# Fitting a minibinder to a mite glutaredoxin domain

The surface this binder covers is mostly helical. A proline, a tyrosine and a methionine form a largely nonpolar patch, and a neighbouring helix adds an arginine, a second tyrosine and a glutamate. This surface belongs to a glutaredoxin domain-containing protein from Dermanyssoidea, a group of mites.

Target sequence: MDKYLLSAAAVSVVSFYIAARFHKKNRVKMAARQVVNDLIAKNALVVFSKTTCPYCQMVYSILVSDIKAEARFVQLDKRKDGPLIQDVLQEMTGSRSVPKVFVRGSFIGTGDDTRALYENGKLVGILAKAGVKMAQESKL

Starting minibinder, 71 residues: QPSDEEESEEALIESFKKARDAARRGNPRAATIYRAFAQYARNRLKRDPEFFERLKRAGFSEEELNEIIRQ

Predicted starting complex, target first:
């Protein structure tokens, strides 16, 4: 009797520790998801980026230097929660890669997708339809 | 993550070459892309001289690479 009660208690303690770690990991990820959701809701054009990434620099040159769009660049390598945000982006988009471009809360693509839209002349129209502000003298 | 970096560099160099070739044909959108990659390469060459040799193997001339560095 007592031997079986002690064995049941040991299993319960292990199960509690496993569940507690699982819940903490989920809570931390839920906080990062809220950060992502707030960023994409509050900004018409958001790019999740890293300052050292060449494809991120290419997207910046397209959106900011050429198109002159108002874009929020979120530099994940400059944030303590950057890796958690990448985990959330992997769940939302299928990969951890940057850049990730969101327009009015919708994921429109990676660096390669953004380049293709730009080269095909479709990117400005997508941004304009979404209400992304662009400086005067934007060329269509 | 280390494997992503290696695959990314090969893809990056190929994207850089494609943008260069299209910009030389007069495509202004490709010129924007080329300038972004050229700026990245210039900064990278300051800390990674072996990148110079990898670009040469990929088909960039020394004259072209020296021009990128001078910017």
């Amino acid at each position: 009797m007592d031997k079986y009660l002690l064995s049941a208690a040991a299993v319960s303690v292990v199960s509690f520790y496993i569940a507690a770690r699982f819940h903490k990991k989920n809570r931390v990820k839920m906080a990062a998801r809220q950060v992502v959701n707030d960023l994409i809701a509050k900004n018409a054009l958001v790019v999740f980026s890293k300052t050292t990434c060449p494809y991120c620099q290419m997207v910046y040159s397209i959106l900011v230097s050429d198109i002159k769009a108002e874009a929020r660049f979120v530099q994940l390598d400059k944030r303590k929660d950057g890796p958690l945000i990448q985990d959330v982006l992997q769940e939302m988009t299928g990969s951890r890669s940057v850049p990730k471009v969101f327009v009015r809360g919708s994921f429109i693509g990676t660096g390669d997708d953004t380049r293709a839209l730009y080269e095909n002349g479709k990117l400005v129209g997508i941004l304009a339809k979404a209400g992304v502000k662009m400086a005067q003298e934007s060329k269509l | 993550q280390p494997s992503d970096e290696e695959e990314s560099e090969e893809a990056l160099i190929e994207s850089f070459k494609k943008a260069r070739d299209a910009a030389r044909r007069g495509n202004p959108r490709a010129a924007t892309i080329y300038r972004a990659f050229a700026q990245y390469a210039r900064n990278r060459l300051k800390r990674d001289p072996e990148f110079f040799e990898r670009l040469k193997r990929a088909g960039f001339s020394e004259e072209e690479l020296n021009e990128i560095i001078r910017q």

The binder's first helix sets Leu12 against target Pro54 and Tyr55, while its second lays Arg29, Thr32, Ile33, Ala36, Phe37 and Tyr40 across the site. Every structure here is predicted, and every binding outcome is computed from those structures rather than measured. Each trial makes a mutation in the baseline, meaning the best binder so far.

## Along the second helix

Q: Is the Arg29Asn variant's predicted binding stronger or weaker?

A: Much weaker. Binder Arg29 lies against target Tyr118 and Glu119 and hydrogen bonds to the Glu119 backbone. With asparagine, the binder cannot be placed reliably, perhaps because the shorter side chain falls short of these partners.

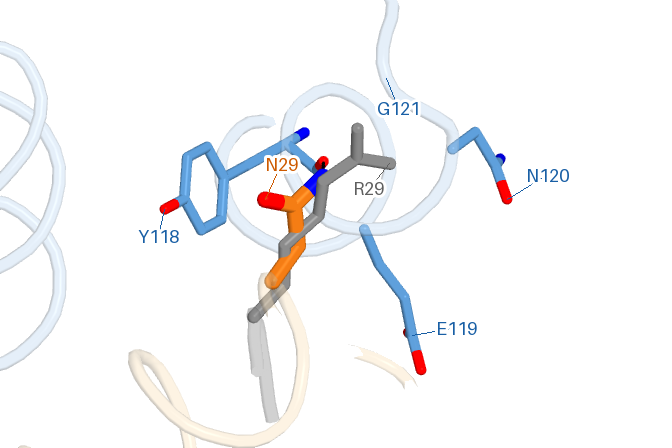
Arg29Asn beside target Tyr118 and Glu119, with the old side chain gray, the new one orange and target residues blue. Throughout, dashed lines are the polar contacts of just the one model drawn; a bond that most other predictions lack is treated as absent in the text.

Q: Good or bad for predicted binding: Tyr40Arg?

A: Very bad. Binder Tyr40 rests on target Pro54, and the arginine variant yields no dependable model of the complex. Aromatic rings pair well with proline, and a flexible, charged chain is probably a poor substitute.

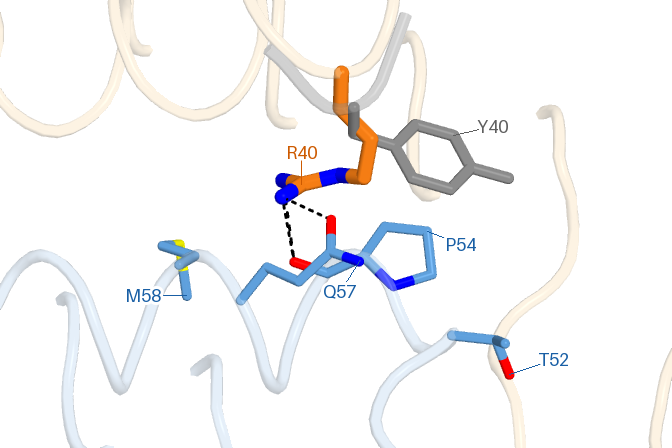
Tyr40Arg near target Pro54, Gln57 and Met58.

## The first helix and the target's two tyrosines

Q: Would Leu12Gln be worth keeping for binding purposes?

A: No, predicted binding declines sharply. Glutamine still meets target Pro54 and Tyr55, as leucine does. The likely cost is chemical: a polar amide now sits where a hydrocarbon suits the two rings.

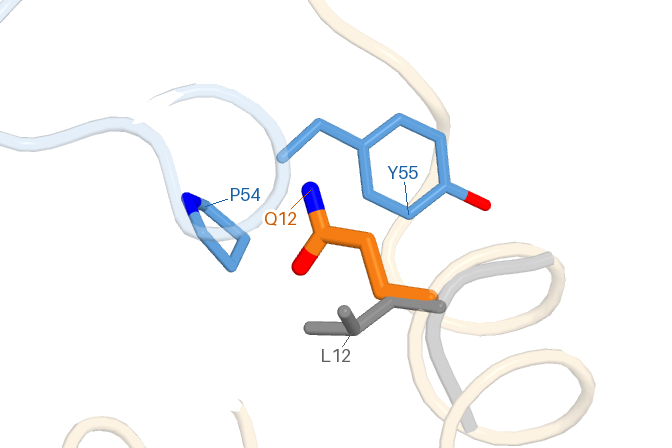
Leu12Gln beside target Pro54 and Tyr55.

Q: Pick the right word for the Ser15Glu variant's modelled binding: stronger or weaker?

A: Neither; about equal. Binder Ser15 only grazes target Tyr55 and Arg115, whereas glutamate forms a salt bridge with Arg115. The bridge may merely repay the cost of drawing both charges away from water. Serine stays.

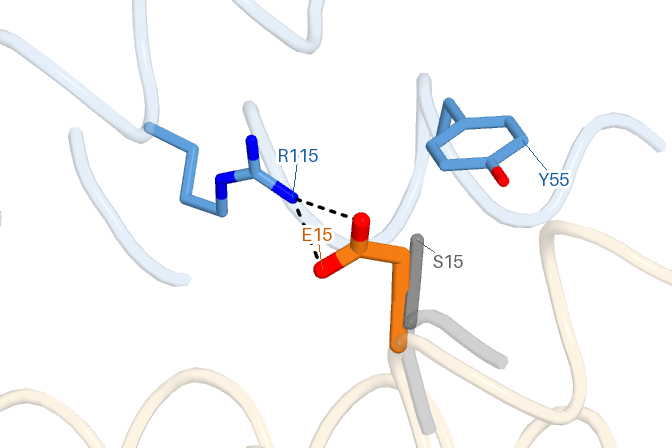
Ser15Glu with target Tyr55 and Arg115.

Q: Is Leu12Val good or bad for computed binding?

A: Neither good nor bad. Valine keeps leucine's contacts with target Pro54 and Tyr55, suggesting that a smaller hydrophobic side chain is enough here. The baseline retains leucine.

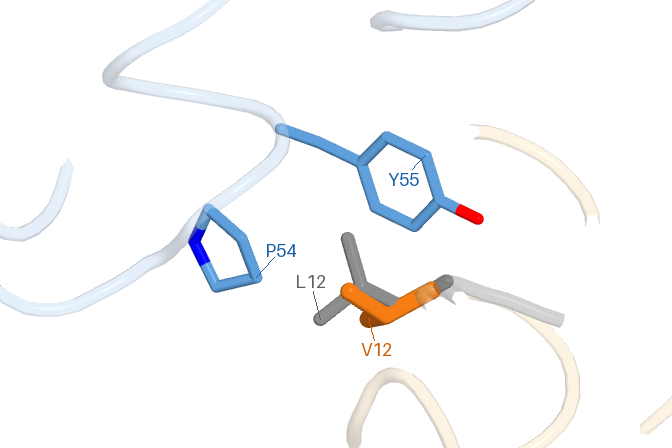
Leu12Val next to target Pro54 and Tyr55.

Q: If Arg29Tyr were adopted, would it be worth keeping?

A: No, expected binding falls steeply. On the second helix, tyrosine still touches target Tyr118 and Glu119, but the hydrogen bond to the Glu119 backbone disappears. Binder Ile33 also loses contact with target Ile62. Bulk alone apparently cannot replace arginine.

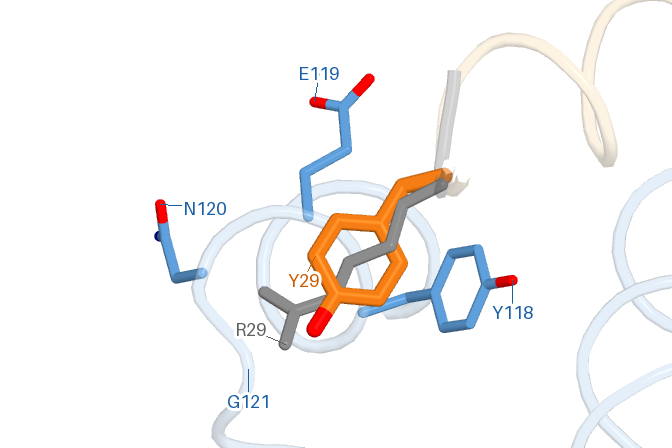
Arg29Tyr beside target Tyr118 and Glu119.

Q: Does Leu12Arg make predicted binding stronger or weaker?

A: Far weaker. Leucine's fit against target Pro54 and Tyr55 gives way to a complex too uncertain to interpret. Together with glutamine and valine, this suggests that the position needs a nonpolar side chain.

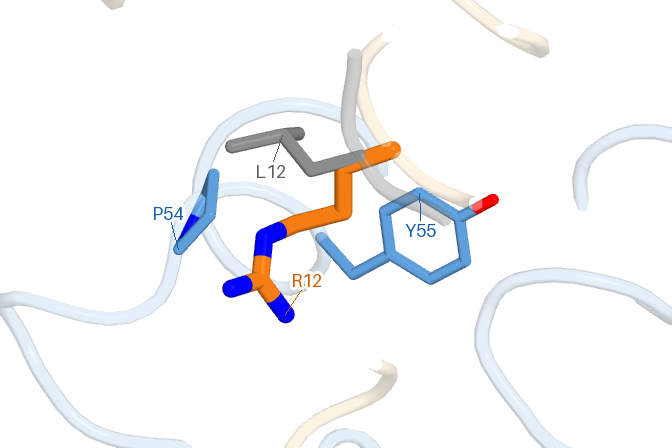
Leu12Arg near target Pro54 and Tyr55.

## The edge and middle of the site

Q: Good or bad for modelled binding: Arg29Leu?

A: Very bad. Like tyrosine, leucine stays against target Tyr118 and Glu119 without the backbone hydrogen bond, and binder Ile33 again parts from target Ile62. Arginine's combination of long reach and a hydrogen-bonding tip seems to matter, and its charge may also help beside the glutamate.

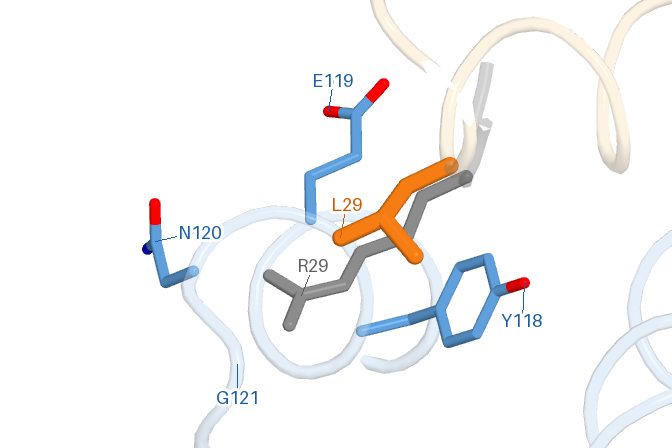
Arg29Leu with target Tyr118 and Glu119.

Q: Would Ala36Tyr earn a place in the binder?

A: No, predicted binding declines. Binder Ala36 sits against target Met58, while tyrosine lies against target Ser61 instead. Binder Thr32 loses its hydrogen bond to target Tyr118, and binder Phe37 leaves target Tyr55. Binder Ser15 gains a hydrogen bond to target Asp112, but binder Lys18 comes up against the like-charged target Arg115. The large ring appears to shift the whole interface.

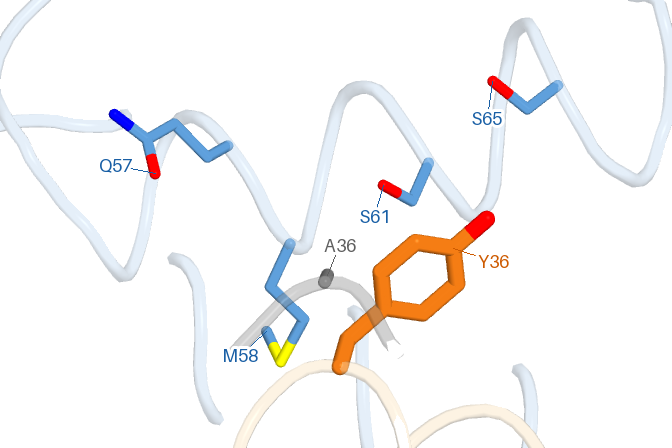
Ala36Tyr among target Gln57, Met58 and Ser61.

## The first helix and the loop before it

Q: Stronger or weaker: which describes the Ala19Lys variant's computed binding?

A: Stronger. Binder Ala19 has no consistent contact with the target, but lysine reaches target Glu119 to form a salt bridge. It also approaches the positive target Arg115, a repulsion that the bridge seems to outweigh. Ala19Lys joins the baseline.

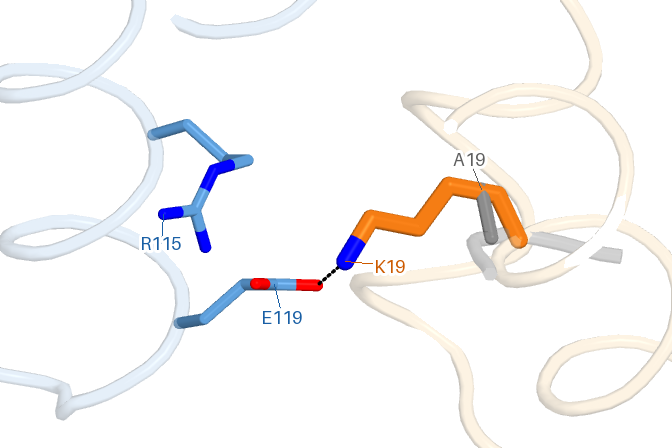
Ala19Lys with target Arg115 and Glu119.

Q: Good or bad for expected binding: Glu5Pro?

A: Neither. Binder position 5 lies in a loop, where neither glutamate nor proline steadily engages the target. Stiffening this spot seems to matter little, and the mutation is left out.

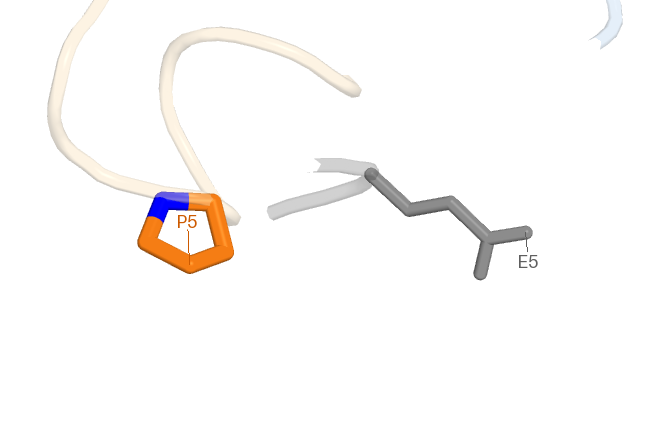
Glu5Pro, with the old binder overlaid on the new pose and no target residue near enough to draw.

Q: Is Glu5Lys worth adopting for binding purposes?

A: Not especially; predicted binding barely changes. Reversing the charge gives this loop residue no lasting partner on the target, so the binder keeps Glu5.

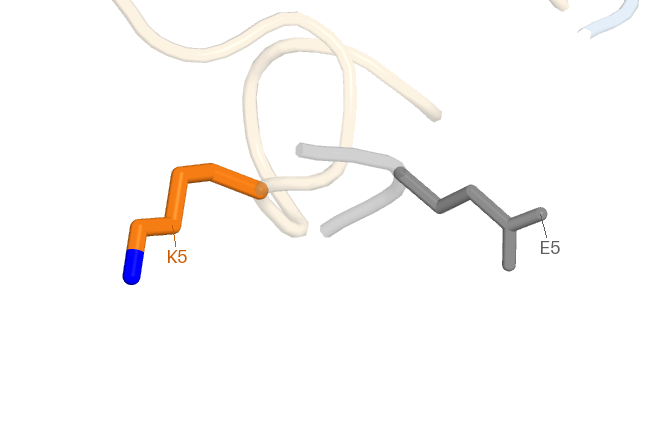
Glu5Lys, with the old binder superimposed on the new pose and no target residue within drawing range.

## The second helix's contact face

Q: Is modelled binding stronger or weaker with Tyr40Pro?

A: Much weaker. In the current baseline, binder Tyr40 touches target Pro54 and Gln57. With proline, the binder has no trustworthy placement. Proline removes the aromatic ring and may also distort the helix, since it lacks a backbone amide hydrogen.

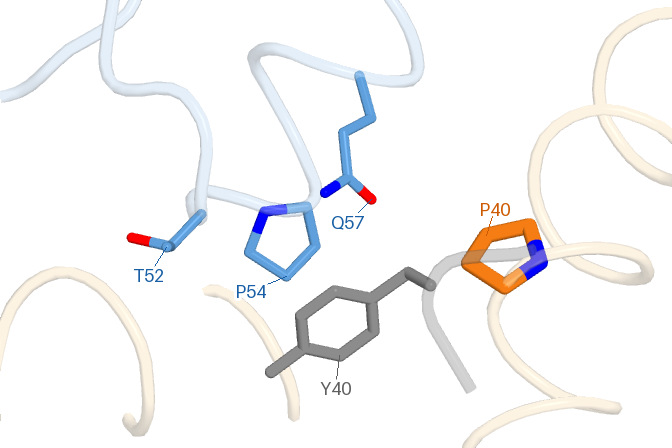
Tyr40Pro near target Thr52, Pro54 and Gln57.

Q: Is Tyr40Thr good or bad for predicted binding?

A: Very bad. Threonine still reaches target Pro54 but loses Gln57. Elsewhere, binder Thr32 trades contact with target Ser61 for Asp66, and binder Glu7 comes near the similarly negative target Asp112. As with arginine and proline, losing the broad ring is a plausible cause.

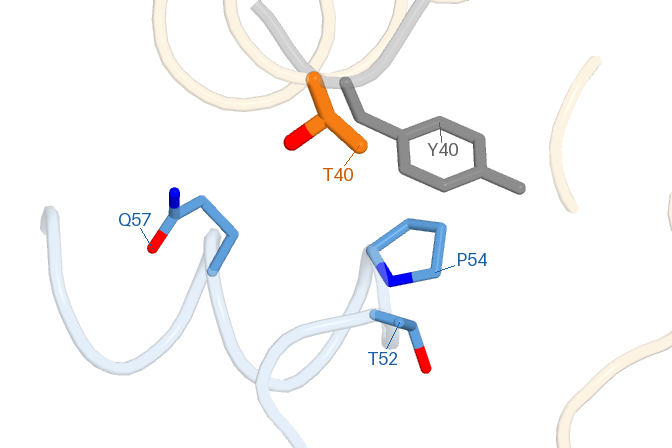
Tyr40Thr beside target Thr52, Pro54 and Gln57.

Q: If Ala36Gly were adopted, would it be worth keeping?

A: Yes, predicted binding improves. Alanine's contact with target Met58 becomes a light brush past Gln57, Met58 and Ser61. Meanwhile, binder Thr32 gains a backbone hydrogen bond with target Ser61 and contacts with target Ile62 and Asp66. Glycine usually costs a helix some stability, but removing the methyl group may let this one settle closer. Ala36Gly joins Ala19Lys in the baseline.

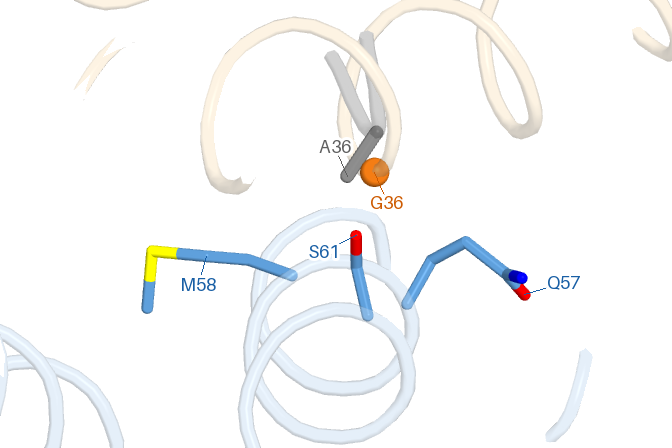
Ala36Gly facing target Gln57, Met58 and Ser61.

Q: Pick the word for the Gln39Arg variant's expected binding: stronger or weaker?

A: Neither; about equal. Binder Gln39 leans on target Gln57, whereas arginine only skims target Gln57 and Tyr60. The original contact seems to contribute little, and the baseline is unchanged.

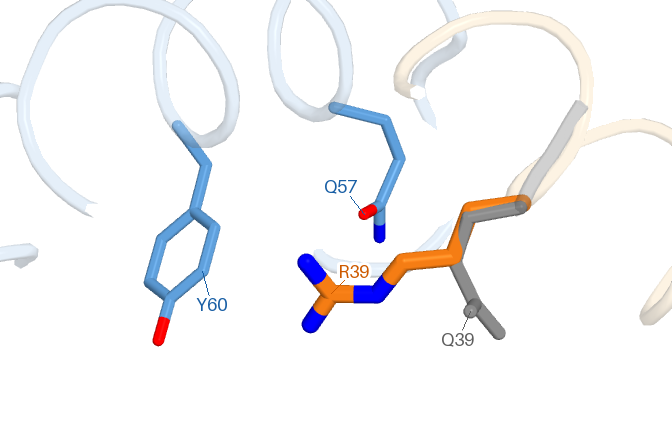
Gln39Arg near target Gln57 and Tyr60.

Q: Good or bad for computed binding: Ile33Arg?

A: Very bad. Binder Ile33 nestles among target Met58, Ile62, Arg115, Tyr118 and Glu119. With arginine, no convincing bound arrangement emerges, probably because a long, charged side chain fits poorly in this partly hydrophobic pocket.

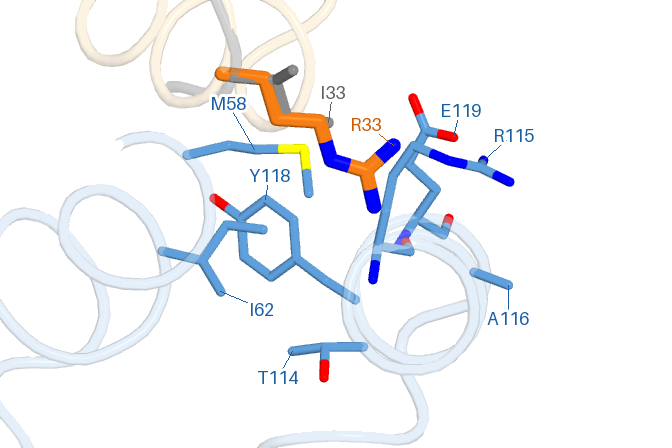
Ile33Arg, with the variant overlaid on the earlier design's pose, among target Met58, Ile62, Arg115, Tyr118 and Glu119.

## The whole interface

The best design carries Ala19Lys/Ala36Gly and is predicted to bind far better than the starting one.

Final sequence: QPSDEEESEEALIESFKKKRDAARRGNPRAATIYRGFAQYARNRLKRDPEFFERLKRAGFSEEELNEIIRQ

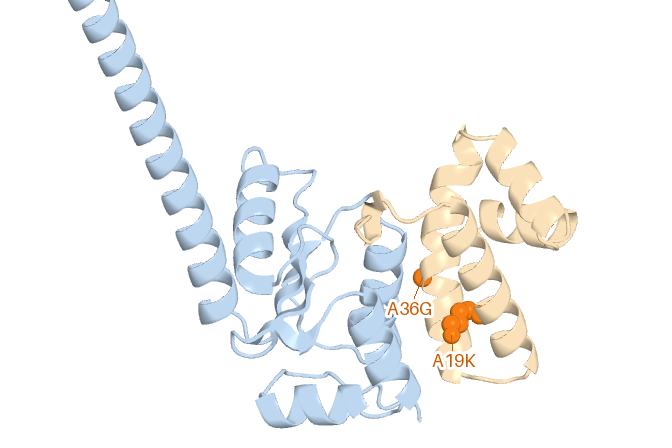
The final complex, with the target pale blue, the binder pale orange and the Ala19Lys/Ala36Gly positions as orange spheres.

The predictions favor a binder that covers the target's nonpolar patch with matching side chains: leucine or valine at position 12 against target Pro54 and Tyr55, isoleucine at 33 between the target helices, and tyrosine at 40 over target Pro54. Binder Thr32 and Phe37 also sit in the interface, though no trial tests them. Position 36 does best when tiny, with glycine ahead of alanine.

Around target Glu119, the predictions favor long, positive side chains: binder Arg29 for its backbone and binder Lys19 for its carboxylate. They are indifferent to the mutations tried at binder positions 5, 15 and 39, even one that adds a salt bridge. They disfavor polar or charged residues at 12, arginine at 33, bulk at 36, and giving up either the arginine at 29 or the aromatic ring at 40.